The target is an ASCH domain-containing protein from Desulfovibrio, possibly a single domain of it: MHEKPLFIPLRTRHFADFEAGTKTVEYRQHKRQWNLRNVRVGRRATLSLGYNGGKRLYGVVTSADVRHSSTLPEYDRAAVLECYGGDVELICIGIRLEGNGNGR

The starting binder is a 63-residue minibinder: MTLEEIIEEIVKLKEQLDDDDSEDAAKIVIDKMKELLKENGYSEAILNEMMDKIDYILGSKPI

The two are predicted to dock like this:
């Protein structure tokens, strides 16, 4: 596998949630690099704690789909409204981590 | 340069890299940001904060 991994910089809380296994799907606005040509099932992903030398998690994209945020459960939709000031089209990126052994 | 002007330069750089989702592209942006911060007397400690603001502008901010 020679293709470059998808680079996913994360804030501290979301990184910790992936690390703990309580988060398996990342949401990004569906624009720029965040598109279905780039986000493909089977592609390797590097999850980074911030942009600069932070801790990393490595995984594989397990699902990719586009949803309008108005279709999300209220808790998730509220986070989108807080972040962007309105509903947006999202790419939903399912990720399975590698190297975490038994999922701990 | 002011922090606002640095933000504008990095926004332009990320727009030029547009569809490149690799760590290599991210490193180009990070290295340029570090360069501009240093040249203008700012600490690298603000790097992630600056990138959060840029990602917000570009619609790439983690939710």
């Amino acid at each position: 596998m020679h293709e470059k991994p998808l680079f996913i910089p994360l804030r501290t809380r979301h990184f910790a949630d992936f690390e703990a296994g309580t988060k398996t799907v990342e949401y990004r606005q569906h624009k720029r690099q965040w598109n279905l040509r780039n986000v493909r099932v089977g592609r390797r992903a590097t999850l980074s704690l911030g942009y600069n030398g932070g801790k990393r998690l490595y995984g594989v994209v397990t699902s990719a789909d586009v949803r309008h945020s108005s279709t999300l459960p209220e808790y998730d939709r509220a986070a989108v409204l807080e972040c962007y000031g309105g509903d947006v089209e999202l790419i939903c990126i399912g990720i399975r981590l590698e190297g975490n052994g038994n999922g701990r | 340069m002011t922090l606002e002007e640095i933000i504008e330069e990095i926004v332009k750089l990320k727009e030029q890299l547009d569809d490149d989702d690799s760590e290599d592209a991210a490193k180009i942006v990070i290295d340029k940001m570090k360069e501009l911060l240093k040249e203008n007397g700012y600490s690298e400690a603000i790097l992630n904060e600056m990138m959060d603001k840029i990602d917000y502008i570009l619609g790439s901010k983690p939710i």

The site includes the target's strand residues L6, F7, Y27 and R43, helical residues A79, V80 and Y84, and loops bearing K4, R11, R32, Q33 and Y51. The binder meets it with the loop after helix 1, helices 2 and 3, and its C-terminal tail. Below, residues belong to the binder unless assigned to the target. All structures and binding changes are a computational model's predictions, not observations.

## Trial 1

D21→Q/K61→Q is predicted to stabilize the complex and becomes the running best. In the first loop, Q21 gives up a salt bridge to target R43, but keeps the backbone pairing with target F7, adds a hydrogen bond to that backbone and reaches target W34. In the tail, Q61 removes a positive charge beside target R11 and hydrogen-bonds to the backbone of target C83. Either relieved repulsion or the new bonds could account for the gain.

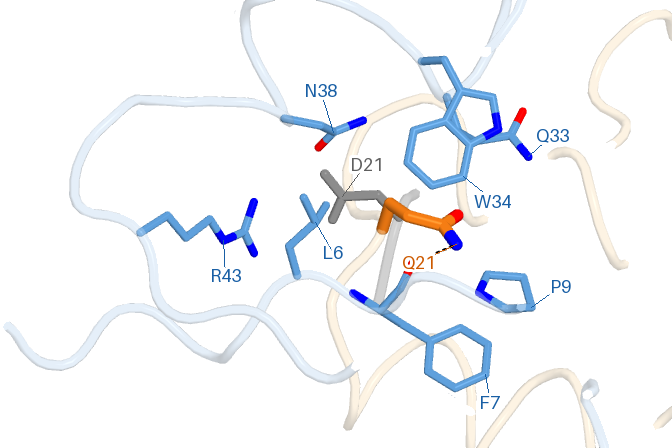
D21→Q near target F7, W34 and R43, with the old side chain gray, the new one orange and target residues blue. Each close-up shows one of several predicted models, with close polar atoms joined by dashes; the text counts only contacts that most of the models share.

## Trial 2

K14→Y/E15→W/Q61→M leaves predicted affinity about the same and is not kept. The helix 1 aromatics lie against target Q33 and R32, which their predecessors only grazed. M61 still rests on target C83 and Y84 but loses the side-chain hydrogen bond, and D18 loses contacts. Gains and losses may cancel.

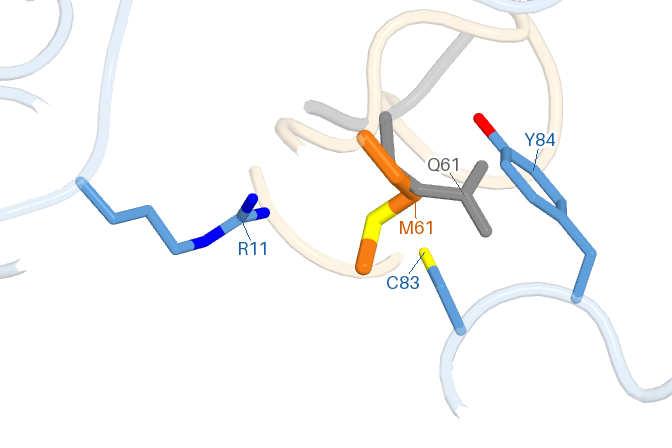
Q61→M near target R11, C83 and Y84.

## Trial 3

With D19→I/Q21→F, predicted affinity decreases. These loop swaps remove the acid paired with target R37 and the amide bonded to target F7. Hydrophobic side chains can replace neither interaction, a plausible cause, although the variant cannot be placed reliably.

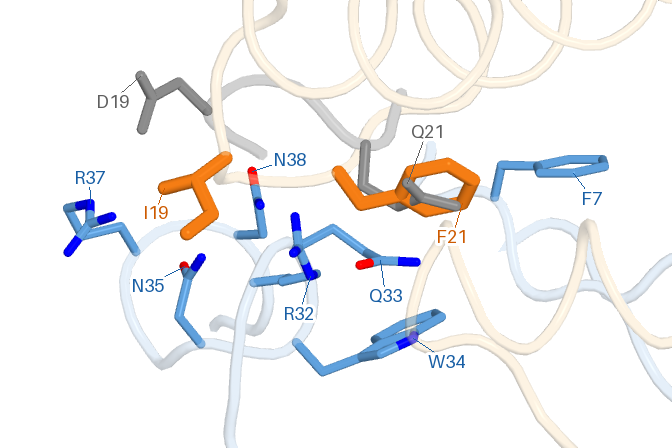
Q21→F and D19→I, laid onto the earlier design's pose, near target F7, Q33 and R37.

## Trial 4

D18→W/S22→M/D24→W is predicted to destabilize the complex greatly. Loop residue D18 lay against target R32, S22 made only glancing contacts, and D24 in helix 2 paired with target K4. Added bulk and lost negative charge may both suit this basic surface poorly, but no trustworthy binding arrangement emerges to confirm it.

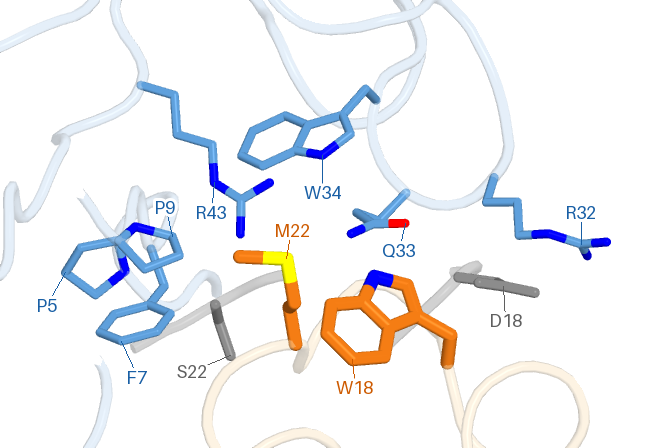
D18→W and S22→M near target F7, R32 and R43.

## Trial 5

L17→T/S60→D is far superior by the score and becomes the running best. S60 in the tail only brushed the target, whereas D60 forms a salt bridge with target R32 and a hydrogen bond with target Q33. In helix 1, T17 has no lasting contact where L17 had little. The new acid is the likelier contributor, though the swaps are not separated.

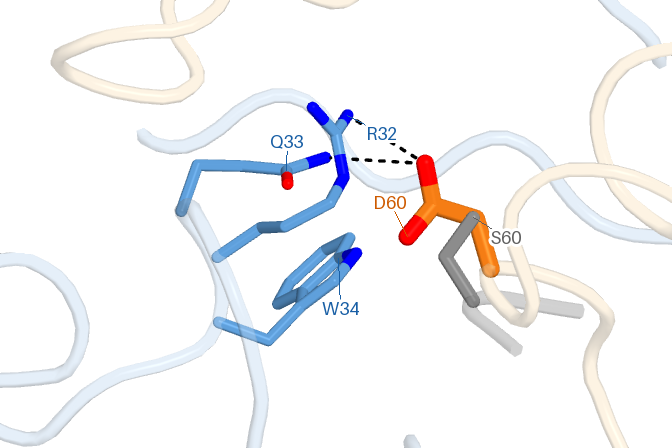
S60→D near target R32, Q33 and W34.

## Trial 6

For D18→E/D20→G, predicted affinity is essentially unchanged, and the running best stands. In the first loop, E18 preserves the salt bridge to target R32 but loses a hydrogen bond to target Q33. G20 keeps the backbone bond to target R43 and adds one to target Q33, suggesting that position 20 needs no side chain for this role.

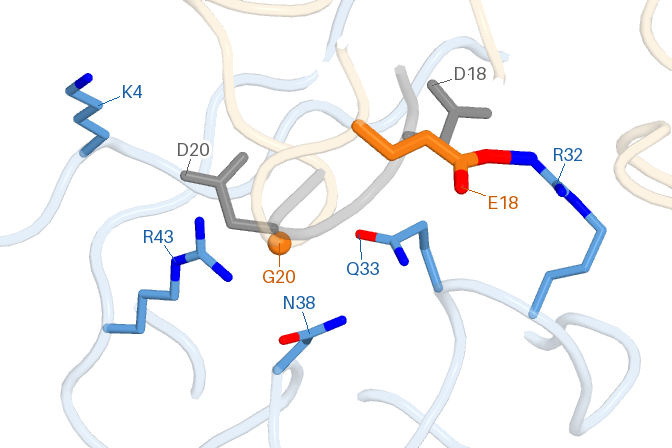
D20→G and D18→E near target R32, Q33 and R43.

## Trial 7

D18→E/I63→V is inferior by the score. Here E18 loses the loop's hold on target R32 and Q33. The terminal I63 nestles among target Y27, A79, V80, Y84 and L90, while valine, one carbon smaller, retains only target A79 and V80. Poorer filling of this hydrophobic pocket may contribute.

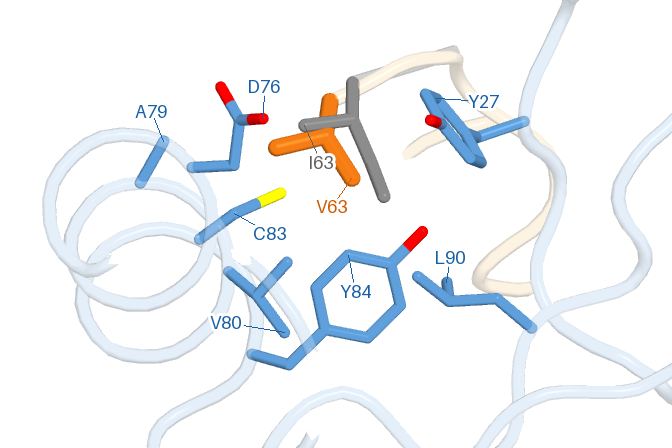
I63→V near target Y27, A79, V80, Y84 and L90.

## Trial 8

Predicted affinity decreases sharply with D18→S/S22→E/L47→V. In the first loop, S18 forfeits the salt bridge to target R32, while E22 gains one to target K4. V47 in helix 3 loses a faint contact with target Y51 and N52. Further salt bridges appear elsewhere, so the contacts do not readily explain so large a decline.

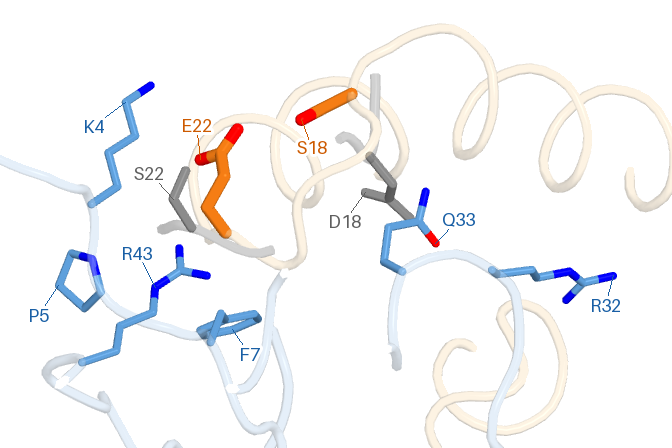
S22→E and D18→S near target K4, R32 and Q33.

## Trial 9

E15→Q/E44→K/N48→L is predicted to destabilize the complex. Position 15 in helix 1 and position 44 in helix 3 were marginal and now have no persistent contact. N48, also in helix 3, hydrogen-bonded to the backbone of target Y51 and N52, whereas leucine merely leans on that tyrosine. Losing these bonds, or making the binder less acidic, may be the cost.

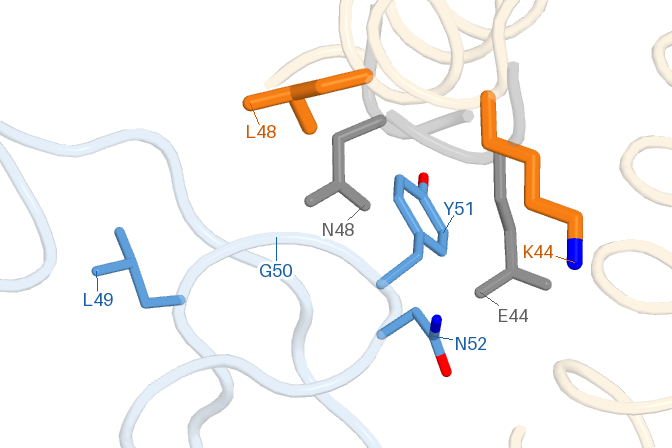
N48→L and E44→K near target G50, Y51 and N52.

## Trial 10

With E44→G/G59→P, predicted affinity decreases. Both positions lose what little contact they had, the binder shifts, and D18 parts from target R32 and Q33. Glycine can weaken helix 3, and proline restricts the backbone where the tail begins, so the cause may be conformational.

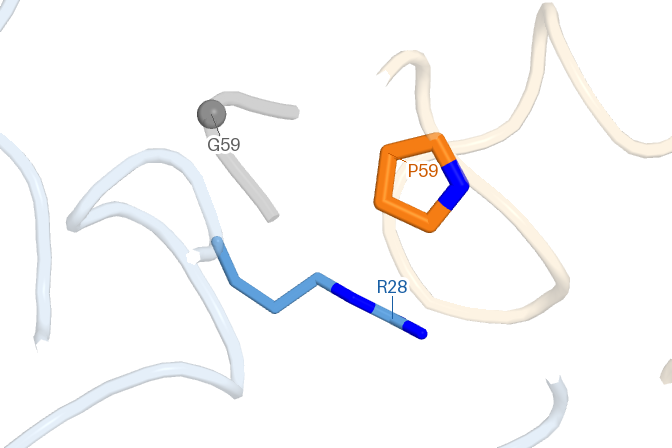
G59→P, with the old binder laid onto the new pose, near target R28.

## Trial 11

L58→E/Q61→M is inferior by the score. At the end of helix 3, L58 rested on target R32 and made a backbone bond to target K31. Glutamate hardly engages either, despite its complementary charge, and D18 also releases target R32. M61 preserves the tail's contacts with target C83 and Y84, which points tentatively to position 58.

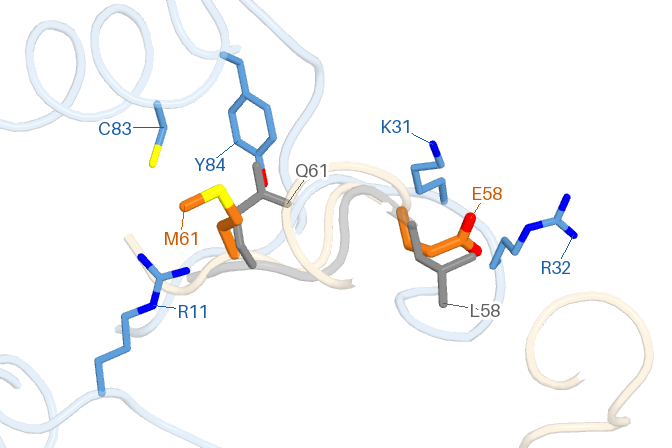
Q61→M and L58→E near target K31, R32, C83 and Y84.

## Trial 12

Predicted affinity increases with Q16→K/D20→G/P62→S, the new running best. In the tail, P62 lay against target R11 and R28, while serine hydrogen-bonds to target H14 and E26, plausibly a better match for these polar groups. K16 in helix 1 stays off the target, and G20 retains its backbone bond to target R43. In the same loop, D19 now pairs with target K4 as D18 leaves target R32. No swap can be credited alone.

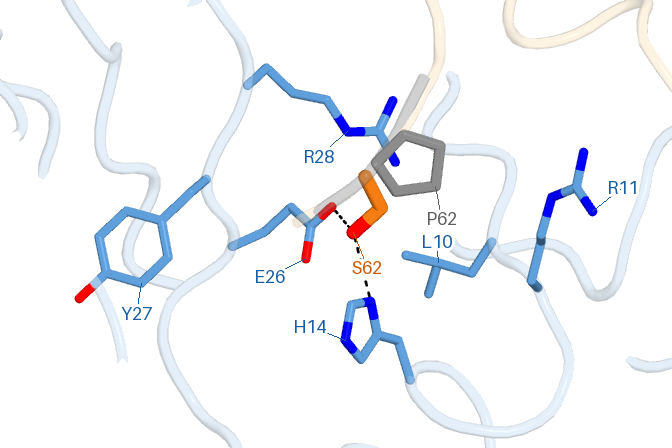
P62→S near target R11, H14, E26 and R28.

## Trial 13

D18→E/I63→V, applied to this running best, is predicted to destabilize the complex. E18 gains a contact with target Q33, and V63 keeps the pocket partners of isoleucine, though D19 no longer rests on target K4. These small changes explain little, but valine may fill the pocket less completely.

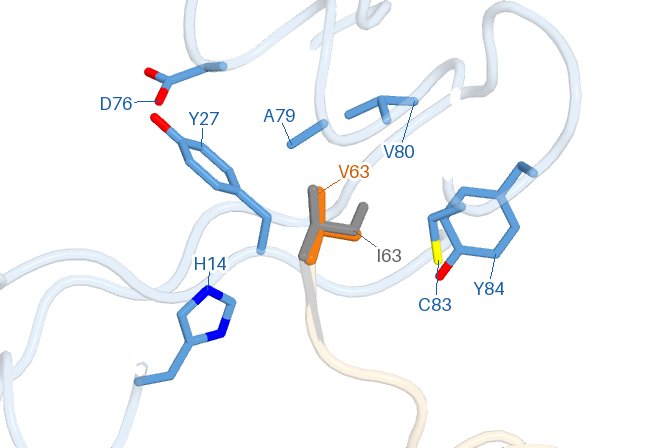
I63→V near target H14, Y27, V80 and Y84.

## Trial 14

D24→E/G59→L/S62→D is far inferior by the score. E24 in helix 2 retains the salt bridge to target K4. In the tail, L59 loses glycine's backbone bond to target W34, and D62 trades the bonds to target H14 and E26 for a salt bridge to target R13. The binder shifts, perhaps because leucine crowds the tail or target E26 repels the new acid.

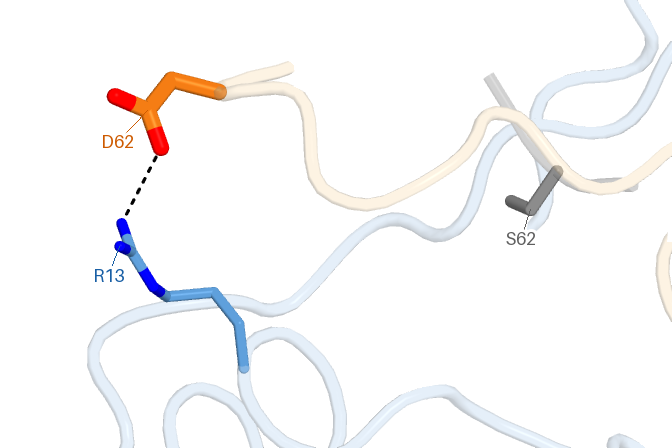
S62→D, with the old binder laid onto the new pose, near target R13.

## Trial 15

Predicted affinity decreases for I7→V/I63→V. Position 7 in helix 1 is away from the interface with either residue. V63 keeps target V80 and Y84 but loses target Y27, A79 and the backbone bond to target H14. A looser terminal anchor is the simplest inference, although an effect on the binder's fold is possible.

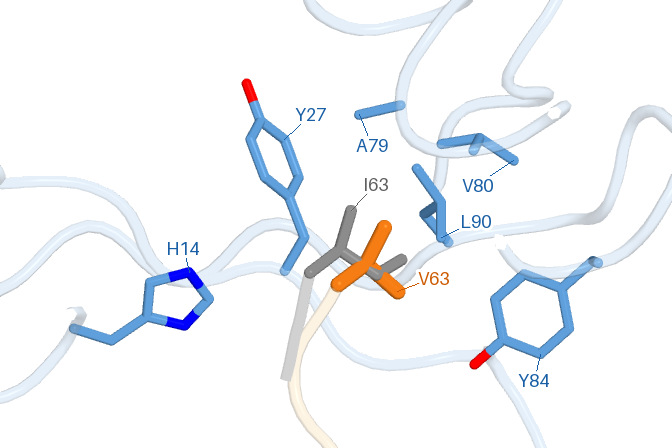
I63→V near target H14, Y27, A79 and V80.

## Trial 16

S22→T/I63→V is predicted to destabilize the complex. Loop residue T22 touches target K4 as serine did. V63 stays in the pocket but exchanges its backbone bond to target H14 for bonds to target K23 and Y27, while A26 in helix 2 leaves target Y51. The smaller residue may seat the tail differently.

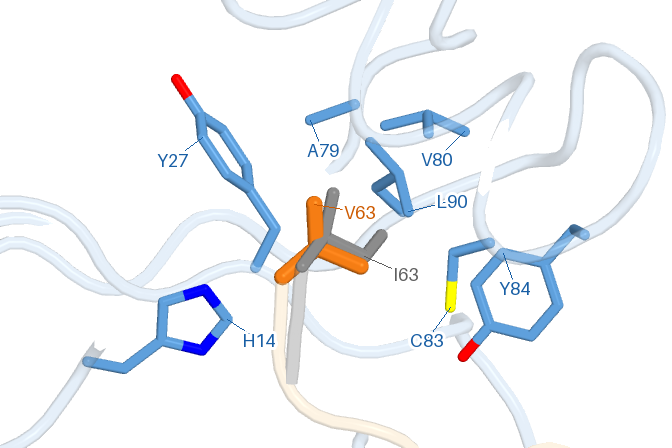
I63→V near target H14, Y27, C83 and Y84.

## Trial 17

With D19→V/L58→R, predicted affinity decreases greatly. Loop residue V19 loses the salt bridge to target K4, making a backbone bond to target N38 instead. R58 adds hydrogen bonds at the end of helix 3 but brings a positive charge close to target R32, and A26 and I54 leave target Y51. Both swaps plausibly worsen the charge match.

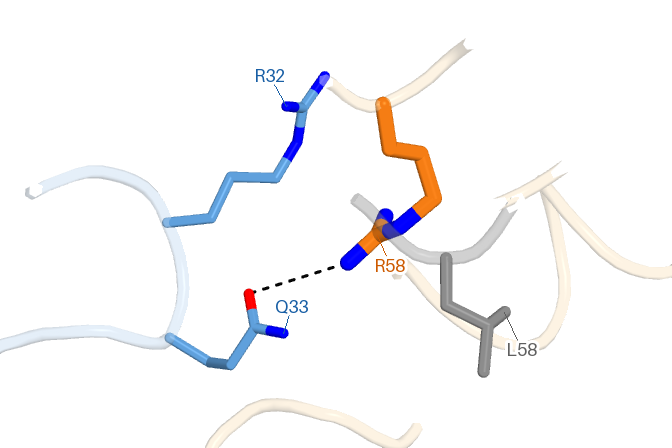
L58→R, with the old binder laid onto the new pose, near target R32 and Q33.

## Trial 18

D18→E/M33→L/I63→V is predicted to destabilize the complex strongly. The contact changes mirror trial 13, with E18 reaching target Q33 and V63 remaining in its pocket. The only additional swap is at position 33 in helix 2, which has no stable target contact before or after. The steeper decline may therefore reflect packing within the binder.

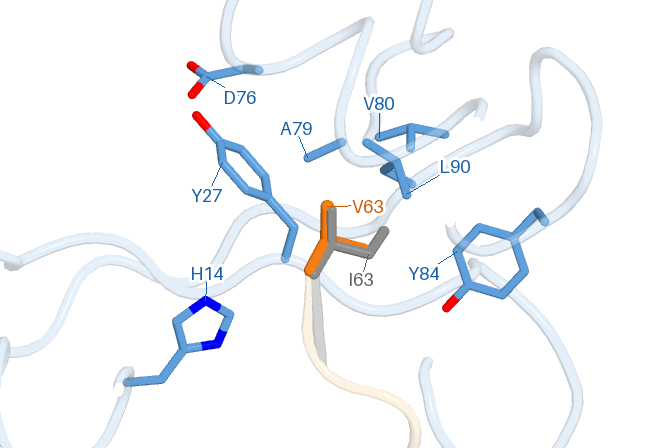
I63→V near target Y27, A79, V80 and Y84.

## The final design

The best design overall comes from trial 12, carries Q16→K/L17→T/D20→G/D21→Q/S60→D/K61→Q/P62→S, and is far superior to the start by the score, with a confidently predicted interface: MTLEEIIEEIVKLKEKTDDGQSEDAAKIVIDKMKELLKENGYSEAILNEMMDKIDYILGDQSI

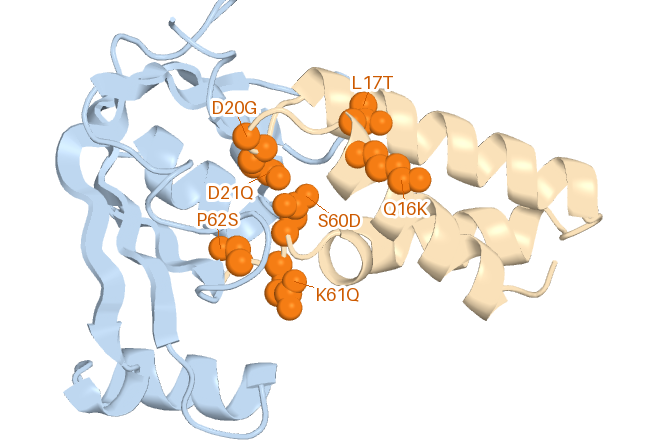
The whole final complex, with the target pale blue, the binder pale orange and side chains that differ from the start as orange spheres.

## What the target wants

In the tail, the predictions favor a flexible G59 followed by polar residues. D60 ends up hydrogen-bonded to target Q33, W34 and Y51, a neutral Q61 rests on target Y84, and the small S62 bonds to target H14 and E26. I63 fills the hydrophobic pocket of target Y27, A79, V80 and Y84. Every variant with valine there is inferior by the score, though each also carries another swap.

Elsewhere they favor an amide at position 21 against the target F7 backbone, and acids facing basic residues: D19 and D24 at target K4, E23 at target R56 and D55 at target R11. Nonpolar A26, I30 and I54 cover target Y51.

With the caveat that swaps come in groups, the predictions disfavor hydrophobic replacements in the first loop, proline or leucine at position 59, either charge at position 58, an acid at position 62, and positive charge beside target R11 or R32. A new salt bridge does not by itself ensure higher predicted affinity.